Researcher: A tyrosine lies along a helix at the heart of this site, among other aromatic rings and a rim of charged side chains. The target is the S23 ribosomal protein from Thioalkalivibrio, or possibly one domain of it, and the binder is a 76-residue minibinder.

Target: MSGARFEDLEVWRRTRTLTASVYALTRDGALFSDQVLCRQMRRSAVSVMSNISEGYERGGNRELINFLSMAKGSAGELRSQIYIAQDAGLLDTQRAGHLRNECVEISRMLAGFIRYLQSGRYKGHKFRIQQSHL

Starting binder: MKLSPKLEAILEKLRGQFDSEEQYEGFVKFIKLAEEAGYRFTKEEEVKYYADLFRNAFNDPEELLGMLKAIVRPDN

Structure prediction before any mutation:
């Protein structure tokens, strides 16, 4: 029987998908020729995902806010690095735009989650479960 | 965007709980945006919960949508 886990968070699932895309993007092709940038992009993507997981596992709302804030910062870092990849001619405009839009969307999701935690109304991993029992 | 008659009835029932028409319209905008994103609101208690959040914590339809998207998987 499942309790809520970080794998159940839609924002975590989105960062998992984004991270997989970054790894695929940096494994070959034009971007592979710049291993320093590839490592930076991978590090940023992993950091978004890892901070969400760690903040959730620590269990306190204050700590979760802090870790989600760091995850949001890493999403911004990755968005900046995608501009670098595009400007260096290592990533086409269409793919770069798609990836940046995903970073922006994740950032907005993190901001909303942080706001919710700050409101004092977040009931942890049971948010949707309590709604369904009413 | 066209909301179901049931959802419109729930929203109308809640209108008087908002501090202003502007605030109510903001919440209706949140509902429409959420339905466009694939969320379905079928229970009055759920709509009331989000109305309370909007009135007291967010007061911005885009920000509340961000929270919903972060936590809840769409129904589509």
């Amino acid at each position: 029987m499942s309790g809520a886990r970080f794998e159940d968070l839609e924002v975590w699932r989105r960062t998992r998908t984004l991270t997989a895309s970054v790894y695929a993007l940096t494994r070959d092709g034009a971007l592979f020729s710049d291993q320093v940038l590839c490592r930076q992009m991978r590090r940023s993507a992993v950091s978004v995902m890892s901070n969400i997981s760690e903040g959730y596992e620590r269990g306190g709302n204050r700590e979760l806010i802090n870790f989600l804030s760091m995850a949001k910062g890493s999403a911004g870092e990755l968005r900046s690095q995608i501009y670098i990849a595009q400007d260096a001619g290592l990533l086409d405009t269409q793919r770069a735009g798609h990836l940046r839009n995903e970073c922006v969307e994740i950032s907005r999701m993190l901001a909303g989650f942080i706001r919710y935690l700050q409101s004092g109304r977040y009931k942890g991993h049971k948010f949707r479960i309590q709604q369904s029992h009413l | 965007m066209k909301l179901s008659p049931k959802l419109e009835a729930i929203l109308e029932k809640l209108r008087g709980q908002f501090d202003s028409e502007e605030q109510y319209e903001g919440f209706v905008k949140f509902i429409k945006l959420a339905e466009e994103a694939g969320y379905r609101f079928t229970k009055e208690e759920e709509v009331k919960y989000y109305a309370d959040l909007f009135r007291n914590a967010f007061n911005d339809p885009e920000e509340l949508l961000g929270m919903l998207k972060a936590i809840v998987r769409p129904d589509n």

How do the two fit together?

Modeller: Every structure and effect here is predicted, with no binding measurements behind it. That tyrosine is the target's Y116. Binder helices 3 and 4 surround it with Y49, L53, F58, M67 and I71, while binder D52, E63 and K69 form salt bridges to target R121, R115 and E105, respectively.

Researcher: Take R73D. Binder R73, in the loop after helix 4, sits near the target's R13, positive beside positive. What does reversing its charge do?

Modeller: It is predicted to be very harmful. The mutant has no reliable docked position, so there are no new contacts to read. The target also carries D8 and E10 in this stretch, and they may repel an aspartate more than R13 attracts it.

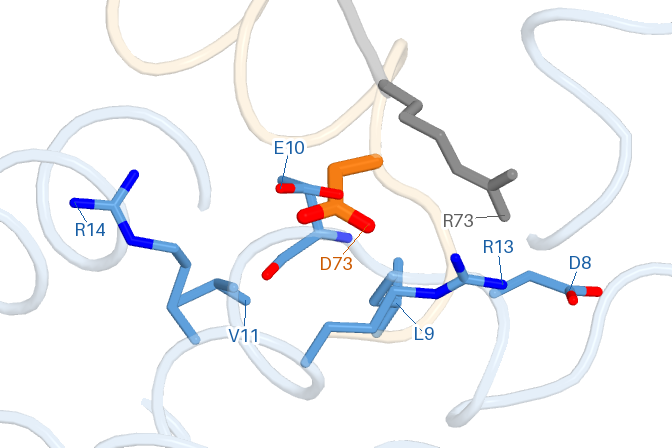
R73D overlaid on the earlier pose near target D8, E10 and R13, with the old side chain gray, the new one orange and target residues blue. These views use one predicted model apiece and draw its polar contacts as dashes; the description keeps to bonds found in a majority of the models.

Researcher: What about I71N? This helix 4 isoleucine rests against the target's F113, Y116, Y122 and F127.

Modeller: The mutant comes out behind in the prediction. Asparagine only grazes target L9, E10 and F113. Binder R73 gains contact with E10, but Y50 leaves target F127 and A70 leaves F113. A small polar amide is probably a poor filling for an aromatic pocket.

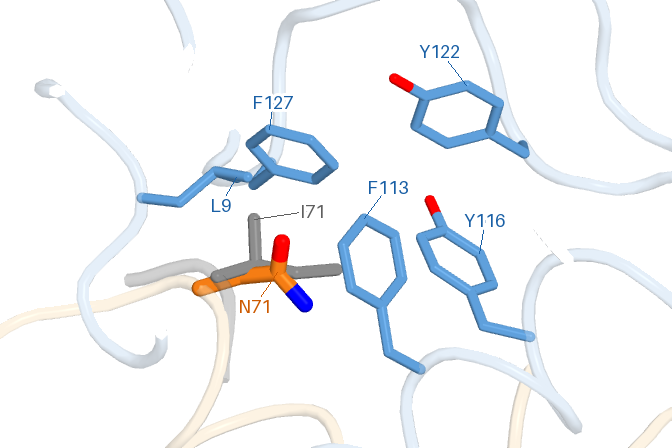
I71N with target L9, F113, Y116, Y122 and F127.

Researcher: R73E puts a longer acid in place of the arginine beside target R13. How does it fare?

Modeller: Predicted binding is sharply reduced, again without a trustworthy pose. Both acids give the same result, which suggests that negative charge matters more here than reach.

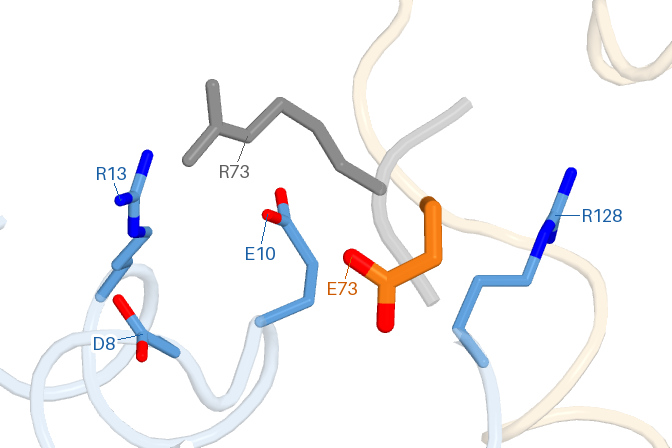
R73E overlaid on the earlier pose, with target D8, E10, R13 and R128.

Researcher: And A70G? In helix 4, A70 hydrogen-bonds backbone to backbone with target E10 and V11, and it touches V11, M109 and F113.

Modeller: It underperforms badly in silico, and no convincing complex emerges. Glycine can still make backbone hydrogen bonds, but it removes the methyl group and loosens the helix. Either change could unsettle this close approach to the target.

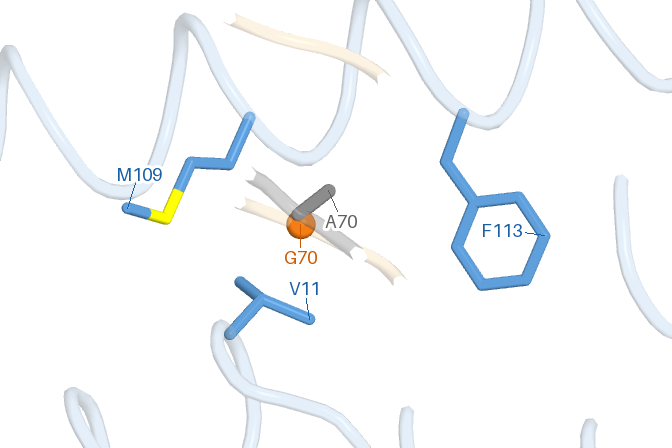
A70G with target V11, M109 and F113.

Researcher: E45A removes a charge from helix 3, where E45 has no lasting contact with the target. Any effect?

Modeller: It is predicted to be harmless, with no real gain either. Alanine makes no regular contact, so the position appears to lie outside the working interface. The template, meaning the best design so far, is still the starting sequence.

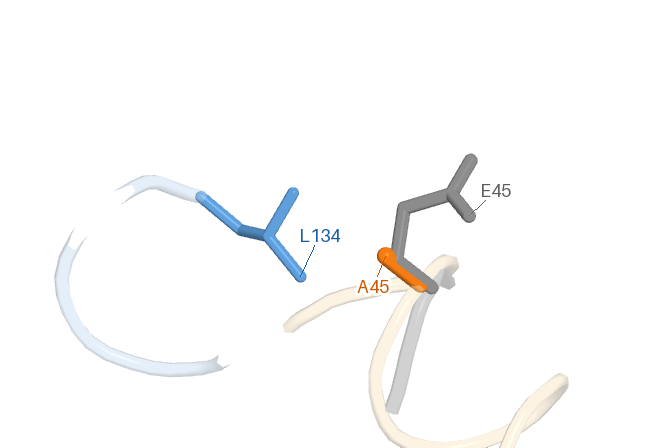
E45A with target L134.

Researcher: With A70M, a long, flexible side chain replaces the methyl that meets target V11, M109 and F113. What happens?

Modeller: This mutant falls far behind in the prediction and has no dependable binding mode. With the two backbones close enough to hydrogen-bond, there is probably no room for methionine.

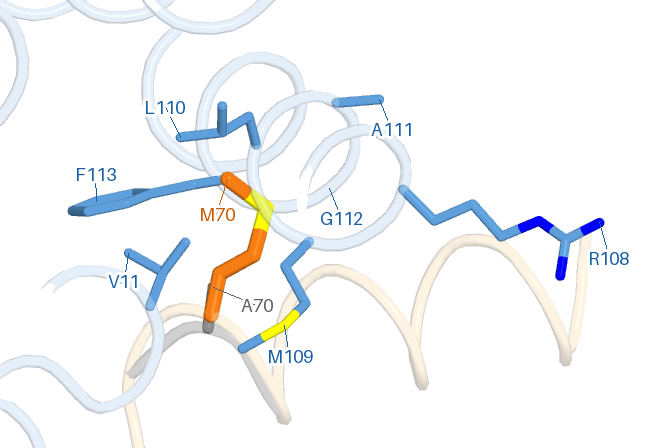
A70M overlaid on the earlier pose, with target V11, M109, G112 and F113.

Researcher: How about A57V in helix 3? The alanine's contact is a backbone hydrogen bond to target R115.

Modeller: Predicted binding is improved. Valine keeps that bond and adds packing against target S119 and R121, although binder Y50 loses touch with F127. The two extra methyl groups likely cover surface that alanine cannot reach. A57V enters the template.

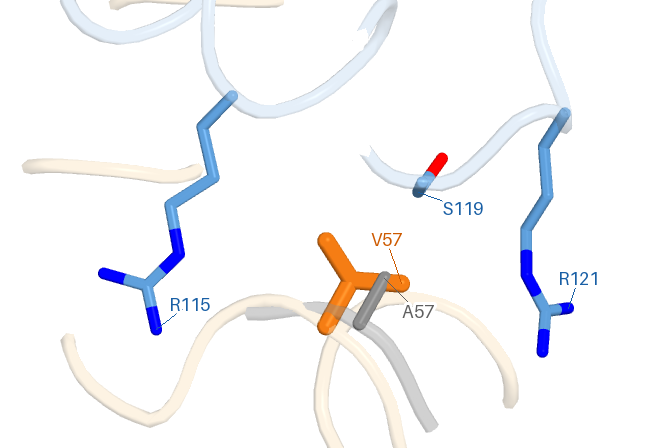
A57V with target R115, S119 and R121.

Researcher: G66Y puts a ring on helix 4, where glycine only brushes target R108, M109 and G112. What is the result?

Modeller: It outperforms the template in silico and is carried forward. Tyrosine lies against target E105, R108 and M109 and hydrogen-bonds to E105. Binder Y49 also gains a hydrogen bond to the backbone of target R121. The ring seems to occupy vacant space over those long side chains, with a hydroxyl suited to their polar ends.

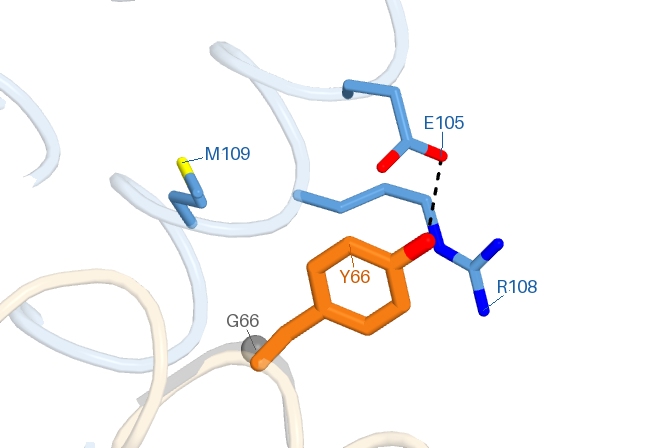
G66Y with target E105, R108 and M109.

Researcher: I71L swaps isomers at the residue facing target F113, Y116, Y122 and F127. Does that register?

Modeller: The substitution is predicted to be helpful, so the template now carries A57V/G66Y/I71L. Leucine touches the same four rings, and binder Y49 loses its bond to the R121 backbone, so the contacts don't explain the gain. Leucine's shape or its greater preference for helices might contribute.

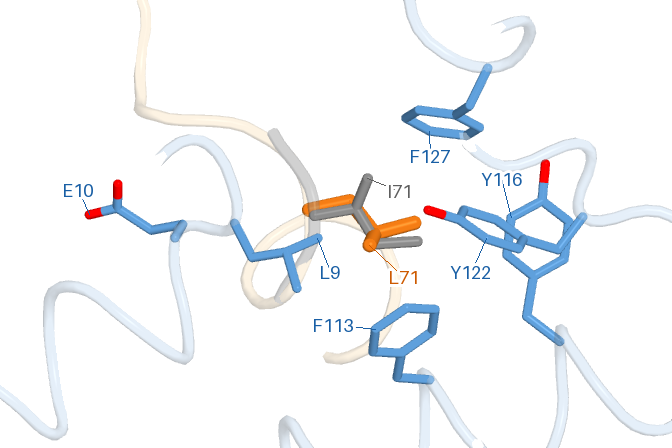
I71L with target F113, Y116, Y122 and F127.

Researcher: In this template, Y49 of helix 3 hydrogen-bonds to target Y116 and leans on Q130. What does Y49F do?

Modeller: Predicted binding is essentially unchanged. Phenylalanine cannot make that hydrogen bond and lies against target K126 instead, while binder L71 loses contact with Y122. The hydroxyl looks dispensable, but removing it brings no advantage, so Y49 stays.

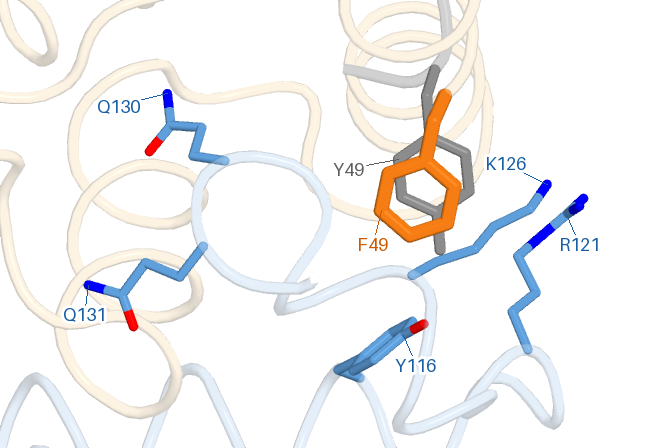
Y49F with target Y116, R121, K126, Q130 and Q131.

Researcher: And R73K? By now R73 packs against target E10 and R13 and forms a salt bridge with E10.

Modeller: The mutant comes out level in the prediction, and the template keeps arginine. Lysine still touches E10 and remains near R13, but without the salt bridge. Taken with the two acids, this suggests that the sign of the charge matters more than that particular pairing.

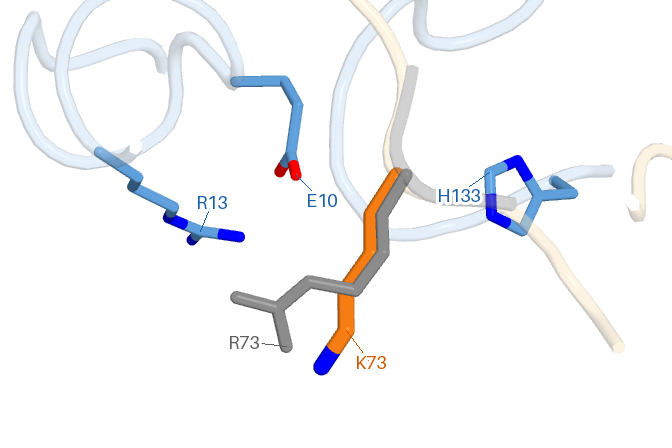
R73K with target E10, R13 and H133.

Researcher: F58E places an acid in helix 3, where phenylalanine covers target G112, R115 and Y116. How does that trade work out?

Modeller: It underperforms in silico. Glutamate forms a salt bridge with R115, and binder E63 gains one with target R108. However, the ring's packing is gone, and binder A70 and L71 lose contact with V11 and Y122, respectively. Exposed salt bridges apparently cannot replace a ring covering the flat patch at G112.

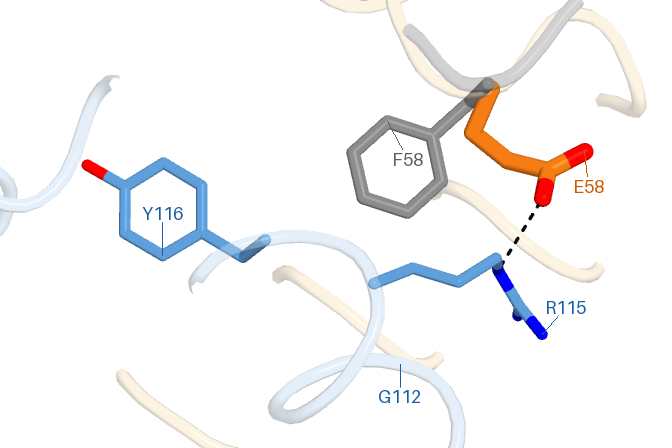
F58E with target G112, R115 and Y116.

Researcher: What of Y50W? This helix 3 tyrosine now makes only glancing contact with target Q131.

Modeller: It is predicted to be neutral and is not adopted. Tryptophan reaches target I129, while binder L71 loses Y122. The changes may offset each other, or this edge of the interface may simply contribute little.

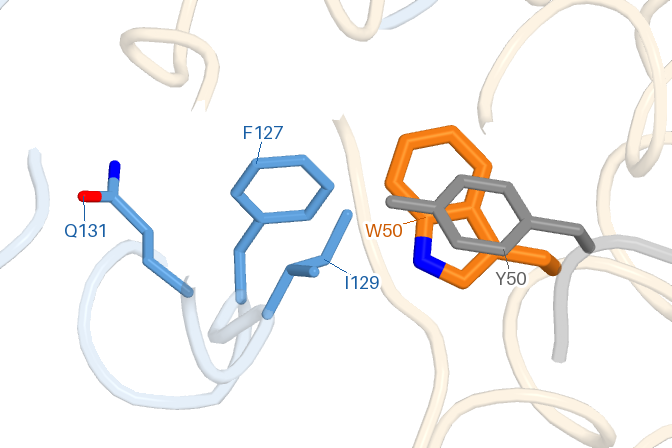
Y50W with target F127, I129 and Q131.

Researcher: L71W puts an indole where leucine meets target F113, Y116, Y122 and F127. How does the pocket respond?

Modeller: Predicted binding is greatly reduced. Tryptophan retains the first three partners, loses F127 and adds L9 and I129, and binder N56 now touches target R121. Despite those additions, the ring is probably too bulky to sit comfortably in the pocket.

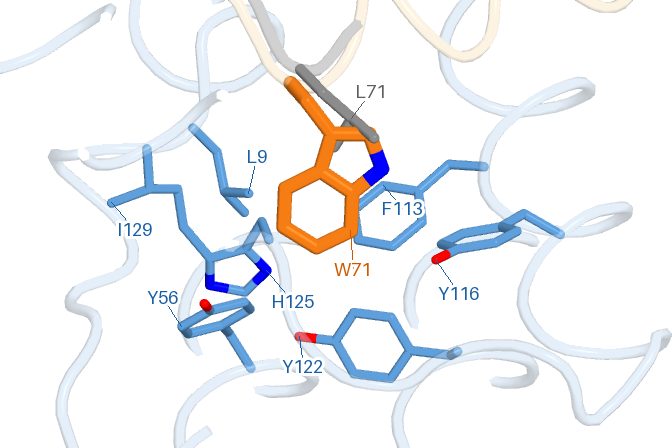
L71W with target L9, F113, Y116, Y122 and I129.

Researcher: Consider A70L. The alanine still has its backbone bonds to target E10 and V11, and it packs against V11 and M109.

Modeller: Leucine is predicted to be severely harmful, leaving no credible pose. Glycine, methionine and leucine all fare this way, so the likeliest reading is a space that takes a methyl group and little more.

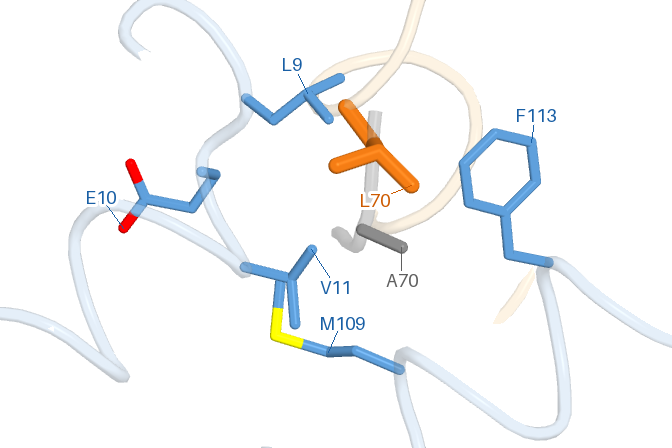
A70L overlaid on the earlier pose, with target E10, V11, M109 and F113.

Researcher: E63W replaces the helix 4 glutamate that pairs with target R115. Where does it land?

Modeller: Far behind the template in the prediction. Tryptophan rests on target R108 and A111, and the salt bridge is gone. Binder Y66 leaves E105 and hydrogen-bonds to R108 instead, while Y49 picks up target F127 and the R121 backbone. The cost could come from the lost charge pair, the disturbance of Y66, or both.

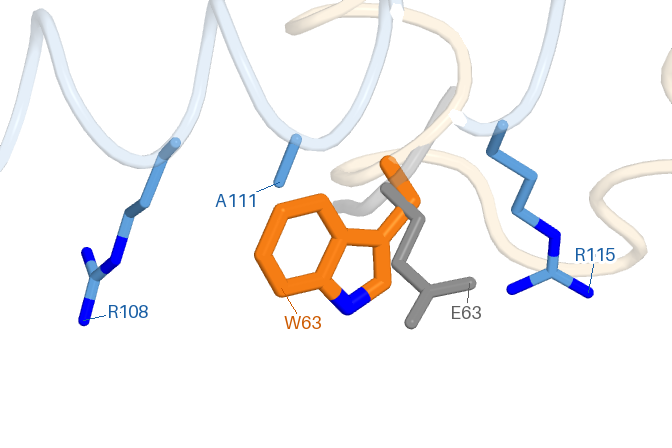
E63W with target R108, A111 and R115.

Researcher: How does L71Y do, with a phenol replacing the leucine among target F113, Y116, Y122 and F127?

Modeller: It underperforms by a wide margin in silico. Tyrosine keeps the first three, trades F127 for R128 and adds a backbone hydrogen bond to E10. Binder V72 also meets R128, and E63 packs against R115. Like tryptophan, it gives up F127, which supports the idea that this pocket fits a medium aliphatic side chain better than a large ring.

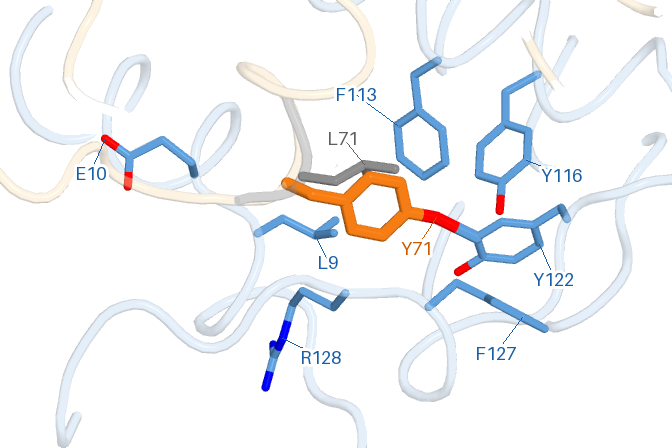
L71Y with target E10, F113, Y116, Y122, F127 and R128.

Researcher: And K69P? This helix 4 lysine forms a salt bridge with target E105 and lies against M109.

Modeller: Predicted binding drops steeply, and the binder shifts on the target. Proline touches only D8. Binder Y66 loses E105 and F58 loses R115, while Y49 and N56 make new contacts around target R121 and K123. Proline both removes the charge and probably distorts the helix just before A70, and this mutant cannot separate the two effects.

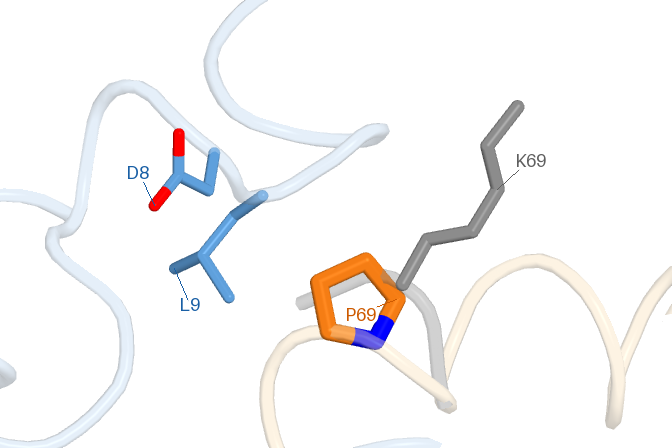
K69P with the old binder overlaid on the new pose, near target D8 and L9.

Researcher: Which design is best overall?

Modeller: The one carrying A57V/G66Y/I71L. It comes out far ahead of the starting binder in the prediction, with a confidently modelled interface.

Final binder: MKLSPKLEAILEKLRGQFDSEEQYEGFVKFIKLAEEAGYRFTKEEEVKYYADLFRNVFNDPEELLYMLKALVRPDN

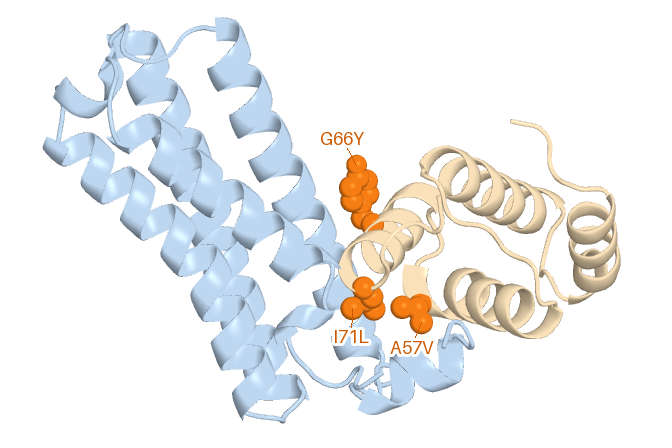
The final complex, with the target pale blue, the binder pale orange and the side chains that differ from the start as orange spheres.

Researcher: So what does this target want from a binder?

Modeller: The predictions favor a closely fitted hydrophobic center. That means leucine at binder position 71 among target F113, Y116, Y122 and F127, alanine at 70 against V11 and M109, and phenylalanine at 58 over G112. Beside these, valine at 57 covers target S119 and R121, and tyrosine at 66 covers E105, R108 and M109.

At the rim they favor keeping binder E63 opposite target R115, K69 opposite E105, and arginine or lysine at 73 near E10. Binder positions 45, 49 and 50 tolerate the substitutions tried. The changes to avoid are acids at 58 or 73, glycine or bulky residues at 70, asparagine or large rings at 71, tryptophan at 63 and proline at 69.